# Antibody Fv variants against Spt4

A loop threonine, flanked by isoleucine and arginine, marked this site on Spt4, a transcription elongation factor from Thermoproteota. Every structure and effect on binding described here came from computation, with nothing measured experimentally.

Target sequence: MGRRVKVPPFKACRRCKSLVPREATRCSVCGSTDLTEDWEGVVIILDPEKSLIAKKLEITRPGRYALKVR

Starting Fv: VH: QVQLQESGPGLVKPSQTLSLTCSFSGFSLTKKLMAVGWIRQPSGKGLEWLAHINYDDEKFYNPSLKSRLTISKDTSKNQVSLKITSVTAADTAVYFCARVDGQGRYIDSWGQGTLVTVSS VL: DIQMTQSTSSLSASVGDRVTITCRASQSIDSDLNWYQQKPGKAVKLLIYWASRLRSGVPSRFSGSGSGTDYTLTISSLQQEDFATYFCQQMNYGLITFGQGTKLEIK

Computed backbone of the complex, before any changes:
């Protein structure tokens, strides 16, 4: 009984950790082409100025981010 | 607290290279996705972005001017420099240095600007 | 390339008026539209970011709205110090473009 590996609905930007659509060729936030499917965890930031996790991850914009990006 | 100060030649002759330096304080260009860049404004006209450079040395240039522009940084001196080659009278403008939040996608701080005149 | 258009280059108004300045993007920018105020002899000042978020220290009479391609800056009751030039701006893919500016003048 093994765990099933699901294809993630998003890619992650290695530069800014933003989650972008699978079909994207560039990060819409920072413009980087360095996108990967090798990411883990979702962090949703509603207000980066009041979020401890956003400060720790150096996130300055509301949005969906990968917690880890490899 | 955050301050940006432009330094430039004031007067440049046509066909020469314009060199500008931005010295900044209150932050380091080592923070993720922060950038420093240049915007200019000819007298009585709008704002035109020229270039900016990220903390990790990635550079962005206005496509219409890219062949004439070179941006660079010296992180240890908290300085960002811009060169514009082959200047003409159309390059006469006030030049602003600015801090760009590349993730937030806005400009959060501007210098006071420095006038550069291209004249014989 | 995303072009920003402020169709009105100059607007006359009186103190106390409600003023609306418009900005149109040549393609959708997902509400990542910023507004700046410029006065002669002063540093350019960020007023509003992400279409509607008011920068700390900016008076509440300023507000922003819009989405997709169409955005507005509103000053609900114009004050003497609000006579200035206003620019919209976007930064999709790290490329920055400004609207042409709207100069708000005393009627």
């Amino acid at each position: 009984m093994g765990r099933r590996v699901k294809v993630p609905p998003f890619k992650a930007c290695r530069r800014c950790k933003s989650l972008v659509p699978r079909e994207a060729t560039r990060c819409s936030v920072c413009g980087s082409t360095d996108l990967t499917e090798d990411w883990e965890g979702v962090v949703i930031i509603l207000d980066p100025e009041k979020s401890l996790i956003a400060k720790k991850l150096e996130i300055t914009r509301p949005g969906r981010y990968a917690l880890k990006v490899r | 607290q955050v301050q940006l100060q432009e330094s430039g030649p004031g007067l440049v002759k046509p066909s020469q290279t314009l060199s500008l330096t931005c010295s900044f304080s209150g932050f380091s260009l080592t923070k993720k996705l922060m950038a420093v860049g240049w915007i200019r404004q000819p007298s009585g006209k709008g704002l035109e972005w020229l270039a900016h450079i990220n903390y990790d040395d990635e550079k962005f240039y206005n496509p219409s001017l890219k062949s004439r522009l070179t941006i660079s940084k010296d992180t240890s001196k908290n300085q960002v420099s811009l060169k514009i080659t082959s200047v003409t009278a159309a390059d006469t403008a006030v030049y602003f240095c600015a801090r760009v939040d590349g993730q937030g996608r806005y400009i959060d701080s501007w210098g006071q600007g420095t006038l550069v005149t291209v004249s014989s | 390339d995303i072009q920003m258009t402020q169709s009105t280059s100059s607007l006359s108004a009186s103190v106390g008026d409600r003023v609306t300045i418009t900005c149109r993007a040549s393609q959708s920018i997902d509400s990542d539209l910023n507004w700046y105020q410029q006065k002669p002899g002063k540093a350019v000042k960020l007023l509003i970011y992400w279409a509607s978020r008011l920068r700390s220290g900016v008076p509440s009479r300023f507000s922003g709205s819009g989405s997709g391609t169409d955005y507005t800056l509103t000053i609900s009751s114009l004050q003497q110090e609000d006579f200035a030039t206003y620019f919209c701006q976007q930064m999709n893919y790290g490329l920055i473009t400004f609207g042409q500016g709207t100069k708000l003048e005393i009627k």

Numbering runs sequentially along each chain, and VH and VL denote the antibody's heavy and light chains. Each round began from the baseline, the best design up to then.

## Round 1: VL Tyr93 to Asn

The starting Fv had no reliable pose, leaving the tyrosine's contacts unknown. With asparagine, predicted affinity stayed about level, and the baseline stood. The new side chain only grazed target Arg26 and Cys27.

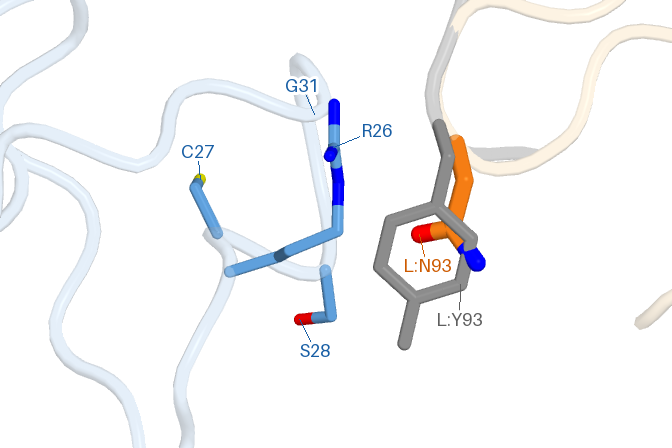
VL Tyr93 (gray) to Asn (orange), with target Arg26, Cys27, Ser28 and Gly31 (blue). The close-ups each come from a single predicted structure, whose polar contacts are dashed; the text goes by what most predictions agree on, which may be fewer bonds.

## Round 2: VH Gly104 to Ala

This CDR-H3 glycine likewise had no assignable contacts. Alanine was predicted to strengthen binding and entered the baseline. It rested against target Thr60 and hydrogen-bonded to it through its own backbone. The methyl group may have filled a small space while restraining a flexible loop.

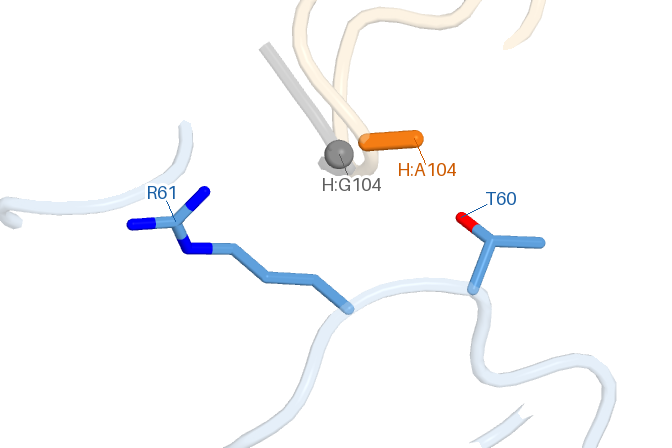
VH Gly104 to Ala, with target Thr60 and Arg61.

## Round 3: VL Arg53 to Lys

In CDR-L2, the arginine formed salt bridges with target Asp47 and Glu49. The substitution made little difference to predicted binding and was not kept. Lysine held both bridges, suggesting that either positive side chain suited this acidic patch.

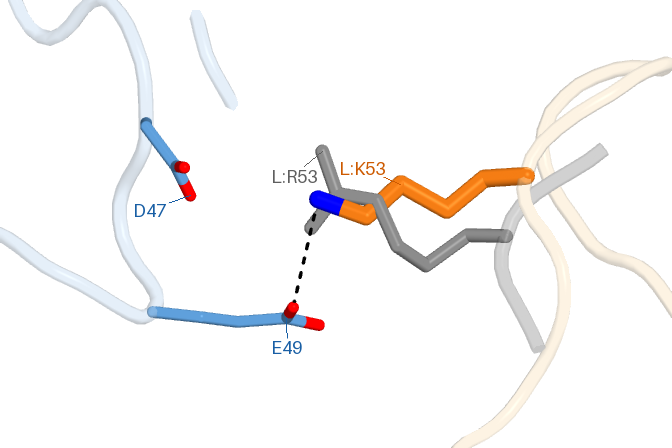
VL Arg53 to Lys, with target Asp47 and Glu49.

## Round 4: VH Gln103 to Asp and VL Tyr93 to Asn

The glutamine touched target Ile59 and hydrogen-bonded to both backbone and side chain of Thr60, while the tyrosine lay against target Arg26, Cys27 and Ser28. Predicted affinity fell sharply, and the pair was dropped.

No reliable pose remained. Aspartate is shorter than glutamine and lacks its hydrogen-bond donor, a plausible cause, but neither substitution was tested alone on this baseline.

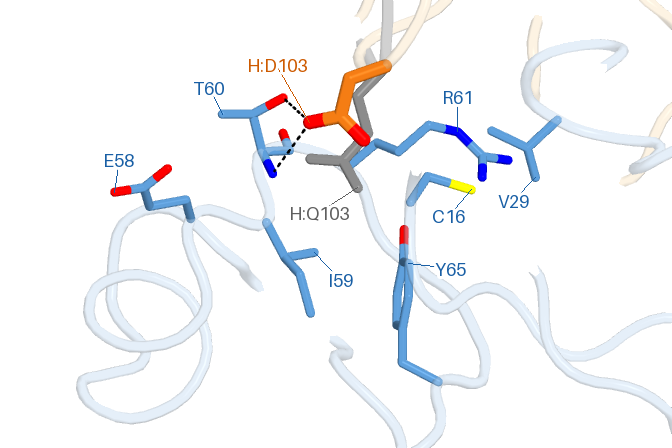
VH Gln103 to Asp, with target residues including Ile59, Thr60 and Arg61.

## Round 5: VH Lys31 to Phe and VL Arg53 to Tyr

The CDR-H1 lysine leaned on target Glu58, and the arginine paired with target Asp47 and Glu49. Predicted affinity hardly moved, so the baseline stayed.

Phenylalanine contacted target Glu58 and Thr60, tyrosine found no lasting partner, and hydrogen bonds shifted elsewhere. Either the lost salt bridges mattered little or other gains offset them.

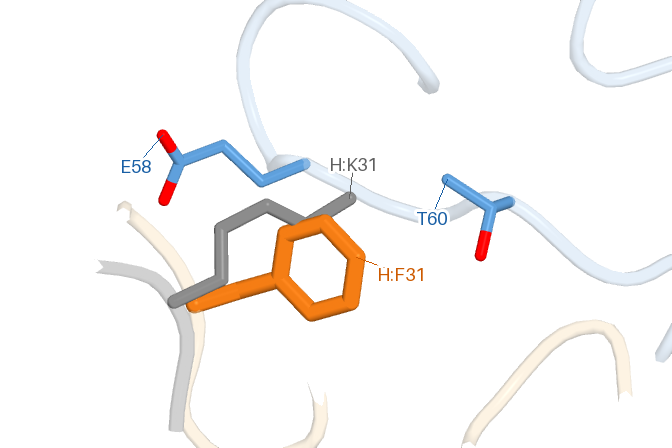
VH Lys31 to Phe, with target Glu58 and Thr60.

## Round 6: VH Ala104 to Val and VH Arg105 to Lys

The alanine sat against target Thr60. The arginine hydrogen-bonded to the backbone of target Ser28 and touched Val29 and the like-charged Arg61. Together the substitutions were predicted to weaken binding and were discarded.

Valine only brushed target Thr60 and Arg61, while lysine retained the Ser28 and Val29 contacts. VH Asp101 lost its hydrogen bond to target Thr60. The branched valine may have displaced the loop, although its effect was not isolated.

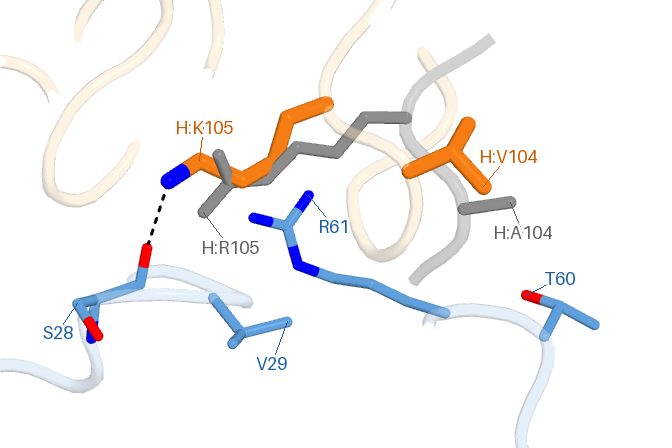
VH Ala104 to Val and Arg105 to Lys, with target Ser28, Val29, Thr60 and Arg61.

## Round 7: VH Glu58 to Asp

This CDR-H2 glutamate lay against target Arg15 in a salt bridge. Aspartate left predicted binding much the same and was not adopted. It kept both the packing and the bridge, so the shorter acid apparently reached far enough.

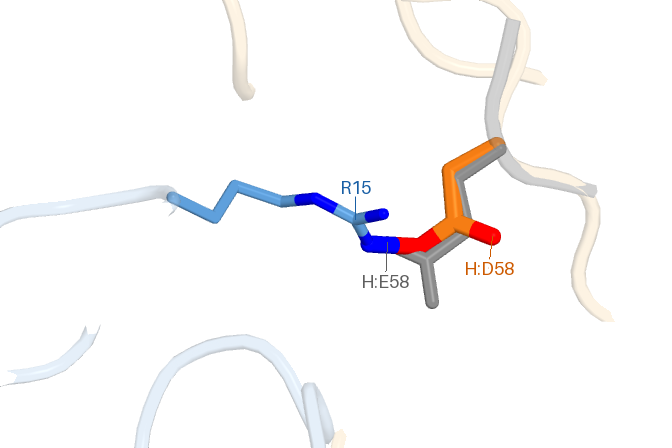
VH Glu58 to Asp, with target Arg15.

## Round 8: VH Ala104 to Glu

Alanine supplied packing and a backbone hydrogen bond at target Thr60. Glutamate was predicted to weaken binding greatly, and alanine stayed. The variant could not be placed reliably, perhaps because a long, charged side chain did not fit where a methyl group had.

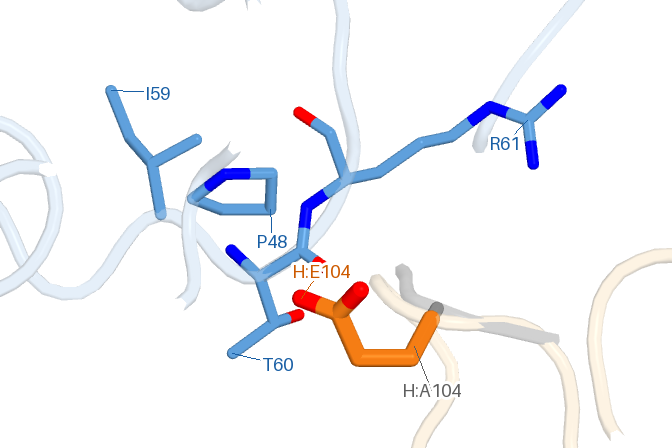
VH Ala104 to Glu, overlaid on the baseline pose, with target Pro48, Ile59, Thr60 and Arg61.

## Round 9: VH Gly102 to Leu

The glycine made only glancing contact with target Val29. Predicted affinity was essentially unchanged, and the baseline remained. Leucine also just skimmed Val29, suggesting that its nonpolar bulk found little to bury against.

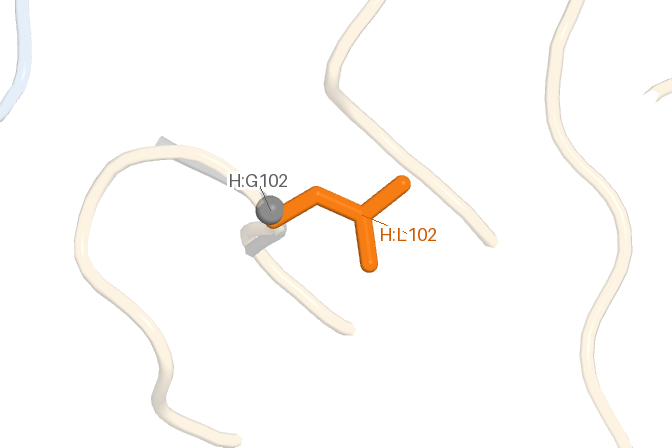
VH Gly102 to Leu, with no target residue near enough to draw.

## Round 10: VH Arg105 to Phe

The arginine bonded to the backbone of target Ser28 and lay along Val29 and Arg61. A steep fall in predicted affinity ruled phenylalanine out. No dependable pose emerged, possibly because the rigid ring could not donate a hydrogen bond to the target backbone.

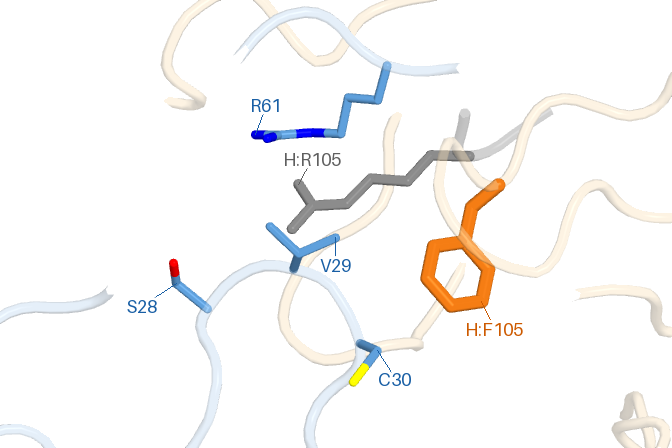
VH Arg105 to Phe, with target Ser28, Val29, Cys30 and Arg61.

## Round 11: VH Lys31 to Arg

The lysine rested on target Glu58. Predicted affinity rose with arginine, which was carried forward. It touched the same residue, so the contacts did not explain the gain, though its broad guanidinium group may have suited the glutamate better.

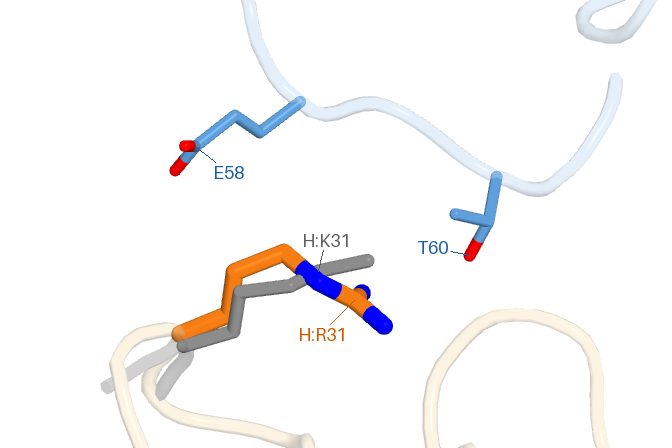
VH Lys31 to Arg, with target Glu58 and Thr60.

## Round 12: VH Gly102 to Asp and VH Arg105 to Lys

The glycine scarcely reached target Val29. The arginine now bonded to the backbones of target Ser28 and Val29 and touched Val29 and Arg61. The pair was predicted to strengthen binding, and both joined the baseline.

Each new residue kept its predecessor's contacts. Elsewhere, VH Leu33 gained contact with target Cys16, and VH Glu58 lost its salt bridge to target Arg15. Added negative charge may have complemented this arginine-rich site, but the round could not apportion the credit.

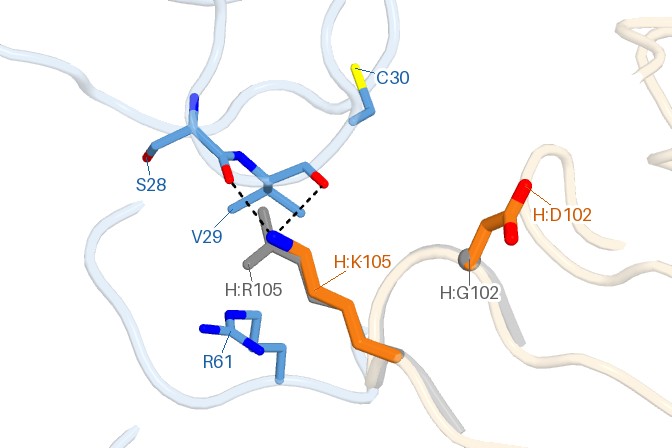
VH Gly102 to Asp and Arg105 to Lys, with target Ser28, Val29, Cys30 and Arg61.

## Round 13: VH Asp102 to Leu

The aspartate had only marginal contact with target Val29. Predicted affinity fell on replacing it, so it was retained. Leucine grazed target Arg15 and Val29, while VH Asp56 lost its salt bridge to that arginine and VH Glu58 regained one. Since leucine had earlier matched glycine, the loss probably reflected a benefit of aspartate, perhaps longer-range attraction.

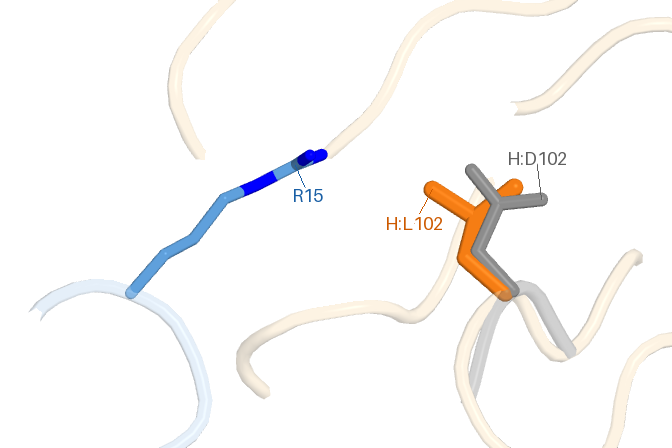
VH Asp102 to Leu, with target Arg15.

## Round 14: VH Arg31 to Lys and VH Ala104 to Arg

The original residues touched target Glu58 and Thr60, respectively. The combination was predicted to weaken binding severely and was set aside.

VH Lys31 had no persistent contact. VH Arg104 still met target Thr60, but VH Asp101 lost its hydrogen bond there. Reversing round 11 probably cost something, as may placing a bulky cation near target Arg61.

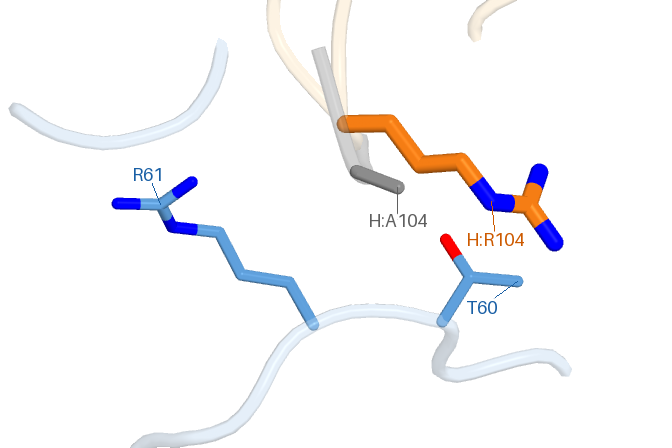
VH Ala104 to Arg, with target Thr60 and Arg61.

## Round 15: VH Ala104 to Ser

Alanine packed against target Thr60. With serine, predicted affinity fell a long way, and the baseline held.

Serine hydrogen-bonded to that threonine's backbone and side chain but no longer packed against it. VH Lys105 also lost its packing with target Arg61, and VL Tyr49 its contacts with target Glu49. The new bonds may not have repaid the cost of removing a hydroxyl from water.

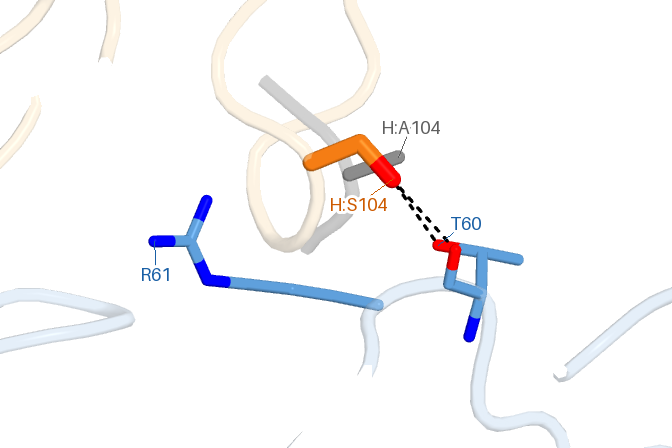
VH Ala104 to Ser, with target Thr60 and Arg61.

## Round 16: VH Asp101 to Asn and VL Arg53 to Pro

The aspartate hydrogen-bonded to target Thr60, and the arginine bridged target Asp47 and Glu49. Predicted affinity fell heavily, and neither substitution was kept.

Asparagine preserved the hydrogen bond, whereas proline made no stable contact, and VH Arg31, Lys32 and Ala104 lost packing. Since the salt bridges had been lost without net cost in round 5, loop distortion by proline or removal of the aspartate's charge may have contributed.

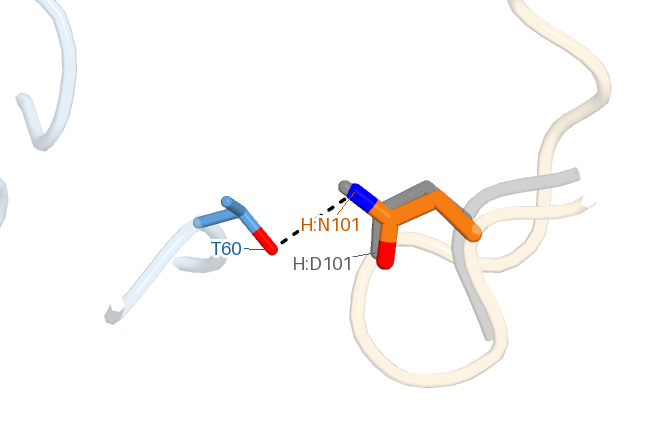
VH Asp101 to Asn, with target Thr60.

## The design with VH Arg31, Asp102, Ala104 and Lys105

The round 12 variant ranked best in the series, with predicted affinity far above the start and a confidently modelled interface.

Final Fv: VH: QVQLQESGPGLVKPSQTLSLTCSFSGFSLTRKLMAVGWIRQPSGKGLEWLAHINYDDEKFYNPSLKSRLTISKDTSKNQVSLKITSVTAADTAVYFCARVDDQAKYIDSWGQGTLVTVSS VL: DIQMTQSTSSLSASVGDRVTITCRASQSIDSDLNWYQQKPGKAVKLLIYWASRLRSGVPSRFSGSGSGTDYTLTISSLQQEDFATYFCQQMNYGLITFGQGTKLEIK

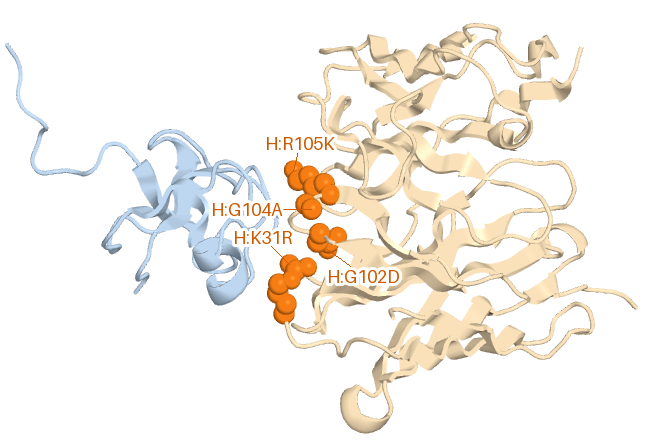
The final complex, with Spt4 pale blue, the Fv pale orange and side chains differing from the start as orange spheres.

## What the predictions favored

CDR-H3 formed the core of the modelled interface. VH Asp101 and Gln103 hydrogen-bonded to target Thr60, against which VH position 104 did best with a small, nonpolar alanine. VH position 105 suited a flexible donor, lysine or arginine, for the backbone of target Ser28 and Val29. Aspartate was preferred at VH 102, and arginine over lysine at VH 31.

Around this core, VH Lys32, Leu33, Asp56 and Glu58 surrounded target Arg15, and VL Asp32 paired with target Arg61. VL Trp50 covered target Pro48 and Pro62, VL Tyr93 met target Arg26 and Gly31, and VL Tyr49 and Arg53 faced the acidic patch at target Asp47 and Glu49. Most of these positions were never varied, though either acid served at VH 58 and lysine matched arginine at VL 53.

The predictions argued against glycine, polar or larger residues at VH 104, and against phenylalanine at VH 105. VH Asp103, VH Asn101 and VL Pro53 also warranted caution, although each appeared only alongside another substitution.